# Antibody edits at the SpoVG interface

The starting design is an antibody Fv set against septation protein SpoVG from Heliobacterium. Every structure and outcome here is computed, so each verdict reflects a prediction and no laboratory measurement. Residues are numbered sequentially along each chain, not by an antibody convention.

Target: MMITNVQISQVNLDKIKAIVSITFDDALTVNDIRIIEGPKGKIVEMPRRRPMNDVNKYIAHPLTTQAWQMITDSIMEAYEKSTTEGNQREG

Starting design: VH: QVQLQQSGAELMKPGASVKISCKATGYTFRKHLMEWVKQRPGHGLEWIGEIDPEAGKANYNEKFKGKATFTADTSSNTAYMQLSSLTSEDSAVYYCARYYVTMPAAFEYWGQGTSVTVSS VL: DIKMTQSPSSMYASLGERVTITCKASQDIDDYVSWFQQKPGKSPKTLIYRADNLADGVPSRFSGSGSGQDYSLTISSLEYEDMGIYYCLQYYSGPYTFGSGTKLEIK

The heavy-chain CDR-H3 loop lies across strands and a helix of the target. Its T102 forms a backbone hydrogen bond with target V44, while Y100, M103 and P104 rest against target Q69, W68 and I43, respectively. Heavy-chain E50 makes a salt bridge with target K40. Light-chain Y32 and Y92 meet target P39, and CDR-L2 reaches target K57 and T65.

## Trial 1: light-chain G to D at position 94

Light-chain G94, in CDR-L3, has no lasting contact with the target. With aspartate here, computed binding goes up. D94 forms a salt bridge with target K40, and light-chain D31 gains another with target R48. A second carboxylate beside the positive lysine probably accounts for much of the gain. The edit is carried forward.

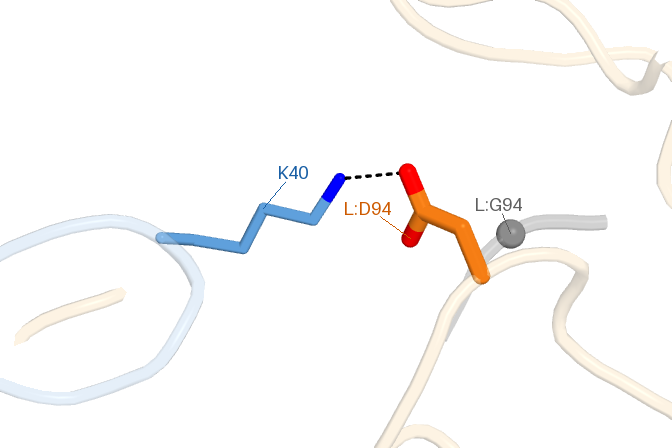
Light-chain G to D at position 94 beside target K40, with the old side chain in gray, the new one in orange and target residues in blue. In every panel, a dashed line is a polar contact in that particular model; the description keeps to bonds found in a majority of the models.

## Trial 2: light-chain D to W at position 94

Tryptophan replaces the aspartate that pairs with target K40. The variant underperforms the best design so far by a wide margin in silico, and the prediction cannot place it reliably. The charge is gone, but the starting glycine lacked it too, so the large ring may also crowd the site. D94 stays.

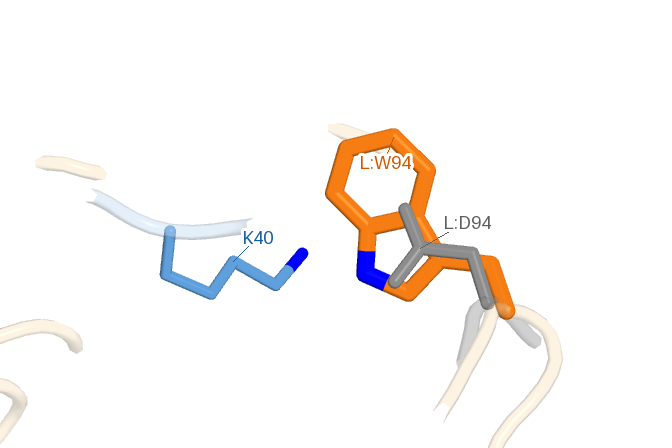
Light-chain D to W at position 94, with target K40.

## Trial 3: heavy-chain E to L at position 50

Heavy-chain E50, in CDR-H2, lies against target K40 and forms a salt bridge with it. Leucine makes the modelled interaction far weaker, leaving no trustworthy pose. A hydrocarbon side chain cannot balance the lysine's charge, and light-chain D94 apparently cannot make up the loss. E50 is kept.

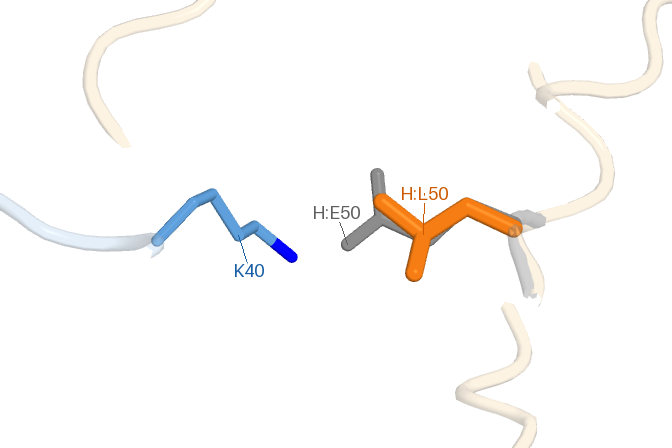
Heavy-chain E to L at position 50 near target K40, with the variant laid onto the earlier design's pose.

## Trial 4: heavy-chain Y to N at position 100

In the best design so far, heavy-chain Y100 leans on target Q69 and hydrogen-bonds to target D73. Computed binding is about the same with asparagine. N100 holds no regular target contact, and the salt bridge from light-chain D31 to target R48 also disappears. The contacts do not explain why these losses cost so little. Tyrosine is retained.

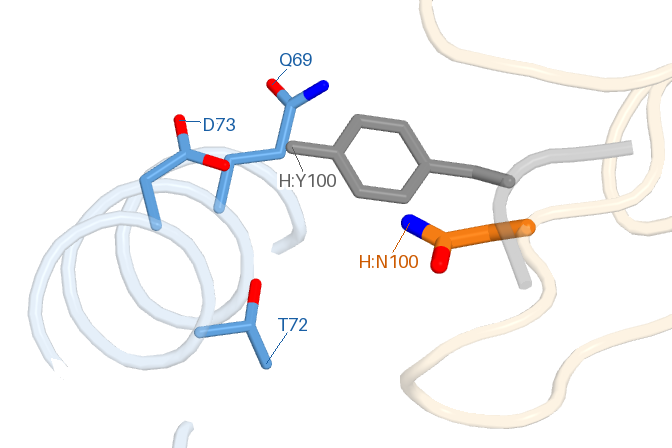
Heavy-chain Y to N at position 100, with target Q69, T72 and D73.

## Trial 5: heavy-chain N to Q at position 59

Heavy-chain N59, in CDR-H2, only grazes target K40. Glutamine leaves the modelled interaction essentially unchanged. Its contact with the lysine is just as faint, suggesting that a longer neutral amide adds nothing here. The edit is not adopted.

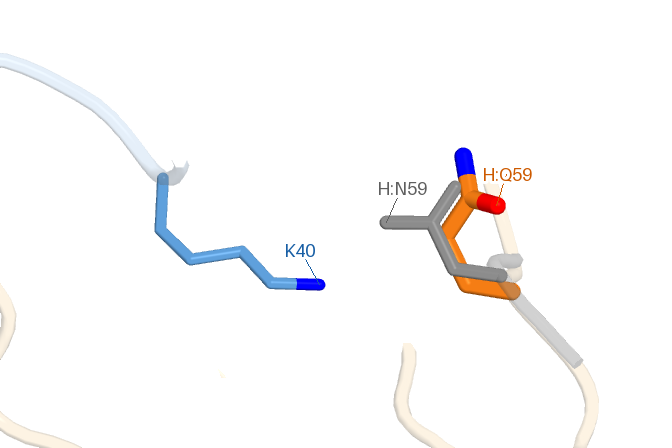
Heavy-chain N to Q at position 59, with target K40.

## Trial 6: heavy-chain Y to G at position 100

This edit removes the side chain that meets target Q69 and D73. Computed binding goes down. G100 has no persistent contact with the target, but neither did asparagine, which was tolerated. The difference may lie in the extra backbone freedom that glycine gives this part of CDR-H3. Y100 remains.

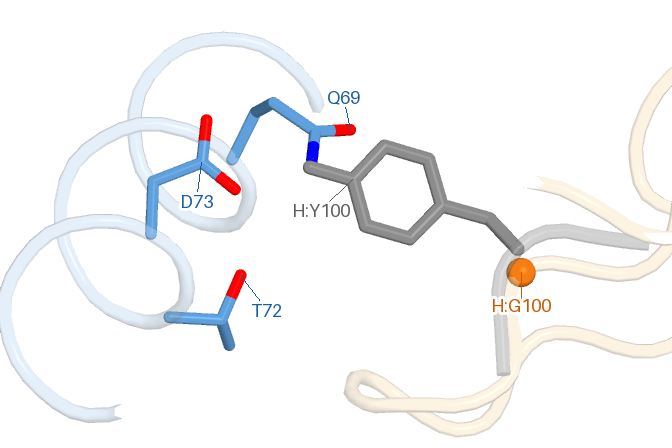
Heavy-chain Y to G at position 100, with target Q69, T72 and D73.

## Trial 7: heavy-chain M to R at position 103

Heavy-chain M103, in CDR-H3, rests against target W68. The arginine variant outperforms the best design so far in silico.

R103 keeps the W68 contact, and the pose shifts. Heavy-chain K31 now lies against target D73 and forms a salt bridge with it, while heavy-chain H32 hydrogen-bonds to target Q69. In exchange, heavy-chain Y99, Y100 and V101 lose their contacts with target K40, D73 and G41, respectively. Arginine's long chain and flat, charged tip suit an aromatic neighbor, although the benefit may come as much from bringing CDR-H1 onto the helix. The edit is carried forward.

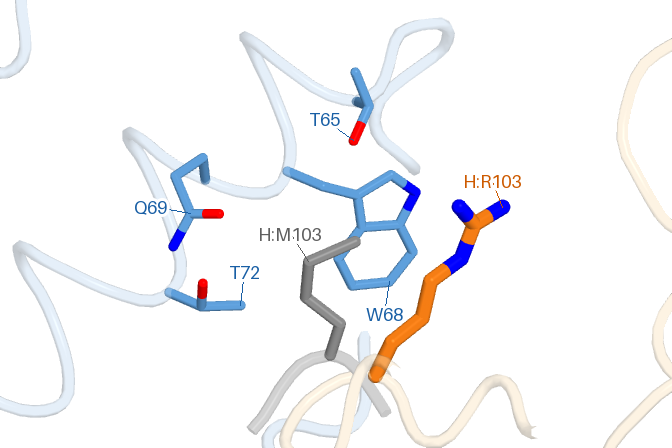
Heavy-chain M to R at position 103, with target T65, W68, Q69 and T72.

## Trial 8: heavy-chain V to A at position 101

Heavy-chain V101 sits against target K40. With alanine, the modelled interaction gets weaker. A101 merely brushes target I43, and heavy-chain T102 loses its packing with target T72, although light-chain Y92 gains contact with target P39. Valine's branched side chain probably covers the hydrocarbon stem of the lysine in a way that a methyl group cannot. V101 stays.

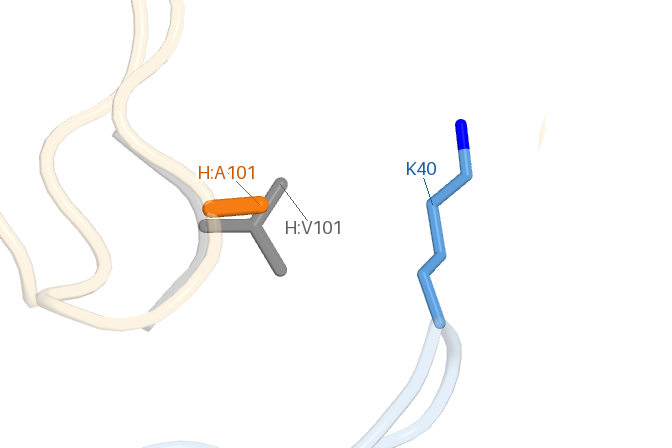
Heavy-chain V to A at position 101, with target K40.

## Trial 9: heavy-chain R to G at position 103

Glycine replaces the arginine lying against target W68. The variant underperforms in silico. G103 only skims target I43, W68 and T72, and the surroundings rearrange. Heavy-chain P104 moves from target I43 to W68, while heavy-chain K31 and T102 lose their packing with the helix. New contacts from heavy-chain T28 to target Q69 and heavy-chain Y99 to target K40 do not compensate. A long side chain over the tryptophan seems to help seat the loop, and R103 is kept.

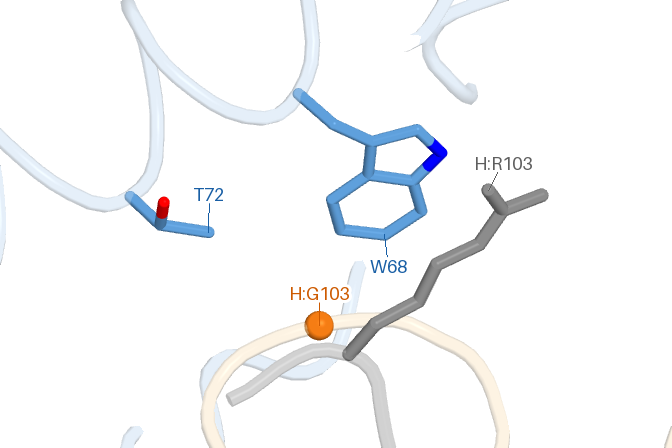
Heavy-chain R to G at position 103, with target W68 and T72.

## Trial 10: heavy-chain E to L at position 50

Leucine again replaces the glutamate paired with target K40, now in the design carrying heavy-chain R103. Computed binding drops sharply, and once more no dependable pose emerges. The same result in both backgrounds suggests that this salt bridge anchors the interface. E50 stays.

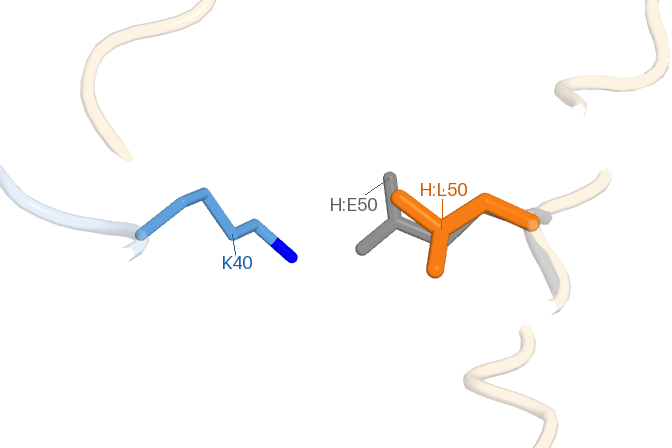
Heavy-chain E to L at position 50 near target K40, with the variant overlaid on the earlier design's pose.

## Trial 11: heavy-chain P to G at position 104

Heavy-chain P104, in CDR-H3, presses against target I43. With glycine, the modelled interaction gets stronger. G104 itself hardly reaches I43, but light-chain Y32 now lies against that residue, and heavy-chain Y99 regains target K40. Light-chain N53 loses its packing with target Y58. Removing the rigid proline ring plausibly lets the loop relax and the tyrosines move closer. The edit is carried forward.

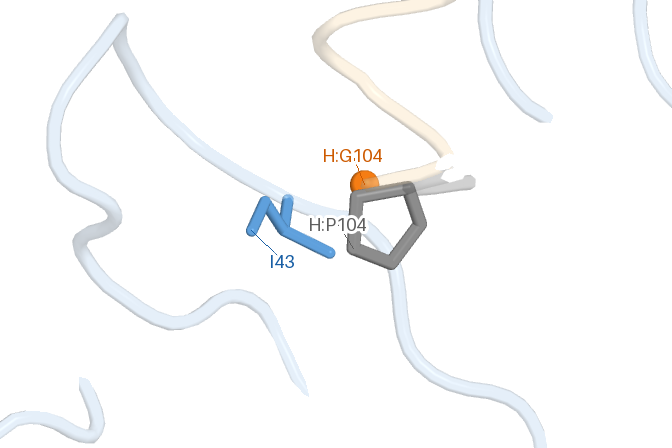
Heavy-chain P to G at position 104, with target I43.

## Trial 12: heavy-chain Y to H at position 100

In the best design so far, heavy-chain Y100 lies along target W68, Q69 and T72, hydrogen-bonding to T72 and to the backbone of W68 and Q69. Histidine lowers computed binding. H100 keeps only the packing with T72, probably because its smaller ring lacks the reach of tyrosine and its hydroxyl. Asparagine was tolerated in an earlier pose, so this position's needs may depend on how the loop sits. Y100 is retained.

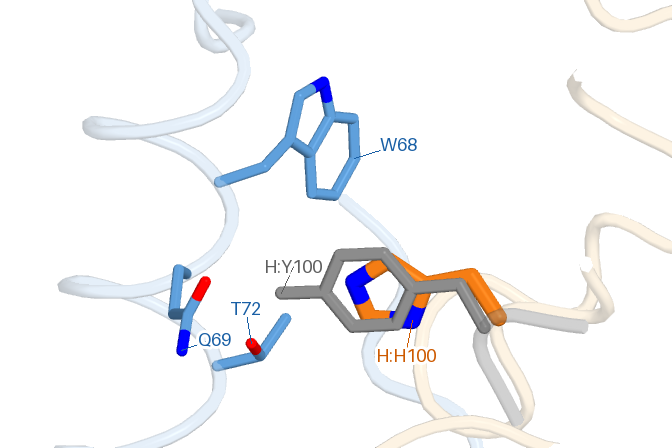
Heavy-chain Y to H at position 100, with target W68, Q69 and T72.

## Trial 13: heavy-chain R to T at position 30

Heavy-chain R30, in CDR-H1, makes no sustained contact with the target. The threonine variant performs about equally in silico. T30 also stays clear of the target, which likely explains why size and charge matter little here. The edit is not adopted.

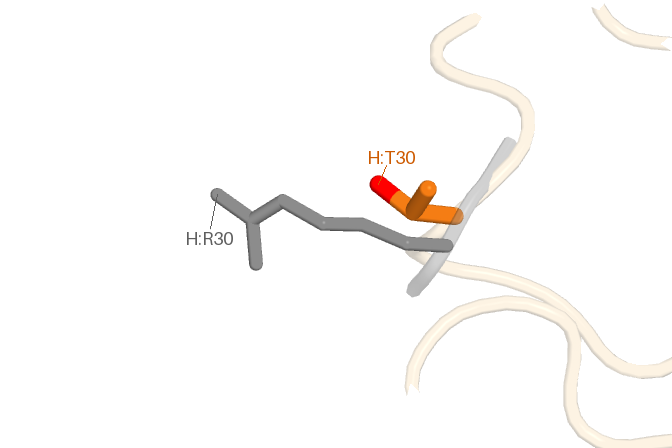
Heavy-chain R to T at position 30, with no target residue close enough to be drawn.

## Trial 14: light-chain Y to F at position 96

Light-chain Y96, in CDR-L3, sits against target K40 and hydrogen-bonds to it. Computed binding holds level with phenylalanine. F96 keeps the packing without the hydrogen bond, so the hydroxyl appears dispensable, perhaps because the lysine already has acidic partners. Y96 stays.

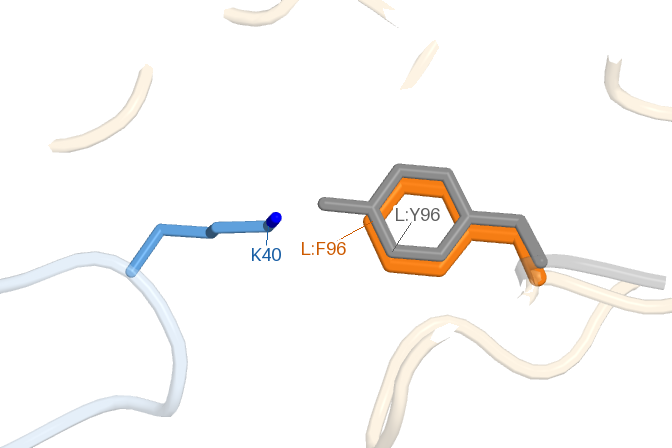
Light-chain Y to F at position 96, with target K40.

## Trial 15: heavy-chain A to P at position 106

Heavy-chain A106, in CDR-H3, does not engage the target. Proline brings no appreciable change in the modelled interaction. P106 makes no lasting contact either, and the loop seems to accommodate its ring. Alanine is kept.

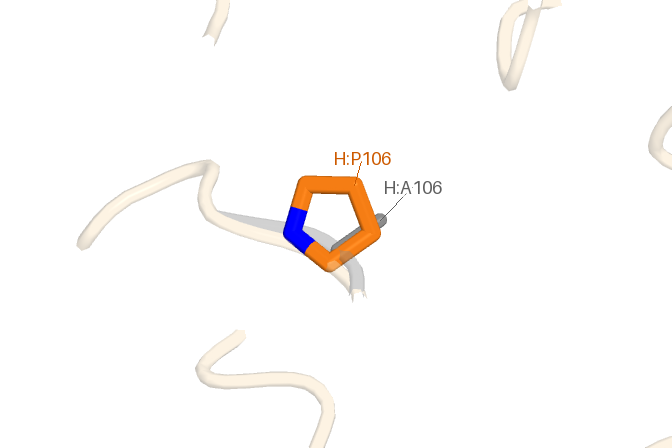
Heavy-chain A to P at position 106, with no target residue near enough to be drawn.

## The resulting design

The best design overall comes from trial 11 and combines light-chain G to D at position 94, heavy-chain M to R at position 103 and heavy-chain P to G at position 104. It far outperforms the start in silico, and its interface is predicted with confidence.

Final design: VH: QVQLQQSGAELMKPGASVKISCKATGYTFRKHLMEWVKQRPGHGLEWIGEIDPEAGKANYNEKFKGKATFTADTSSNTAYMQLSSLTSEDSAVYYCARYYVTRGAAFEYWGQGTSVTVSS VL: DIKMTQSPSSMYASLGERVTITCKASQDIDDYVSWFQQKPGKSPKTLIYRADNLADGVPSRFSGSGSGQDYSLTISSLEYEDMGIYYCLQYYSDPYTFGSGTKLEIK

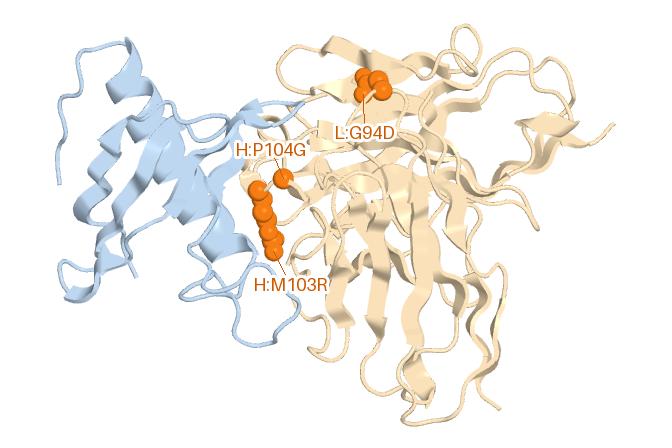
The whole final complex, with the target in pale blue, the binder in pale orange and side chains that differ from the start as orange spheres.

## What SpoVG wants from a binder

Above all, the predictions favor surrounding target K40 with acidic and packing side chains. Heavy-chain E50 and light-chain D94 supply the negative charge, while heavy-chain Y99 and V101 and an aromatic ring at light-chain 96 enclose the lysine.

Along the target helix, they favor arginine at heavy-chain 103 against W68 and, in the final pose, tyrosine at heavy-chain 100. Heavy-chain K31 and H32 add polar contacts with target D73 and Q69. Glycine is preferred to proline at heavy-chain 104, apparently making room for light-chain Y32 at target I43.

The final model also retains the backbone hydrogen bond from heavy-chain T102 to target V44, and shows salt bridges from light-chain D30 to target K15, light-chain R50 to target E45, and light-chain D52 to target R48 and K57. No trial edits these positions, so their importance is untested.

The predictions argue most strongly against hydrophobic replacements for the acids beside target K40. They also disfavor glycine at heavy-chain 100 or 103, histidine at 100 and alanine at 101. The edits tried at heavy-chain 30, 59 and 106, which have little or no target contact, offer no computed gain.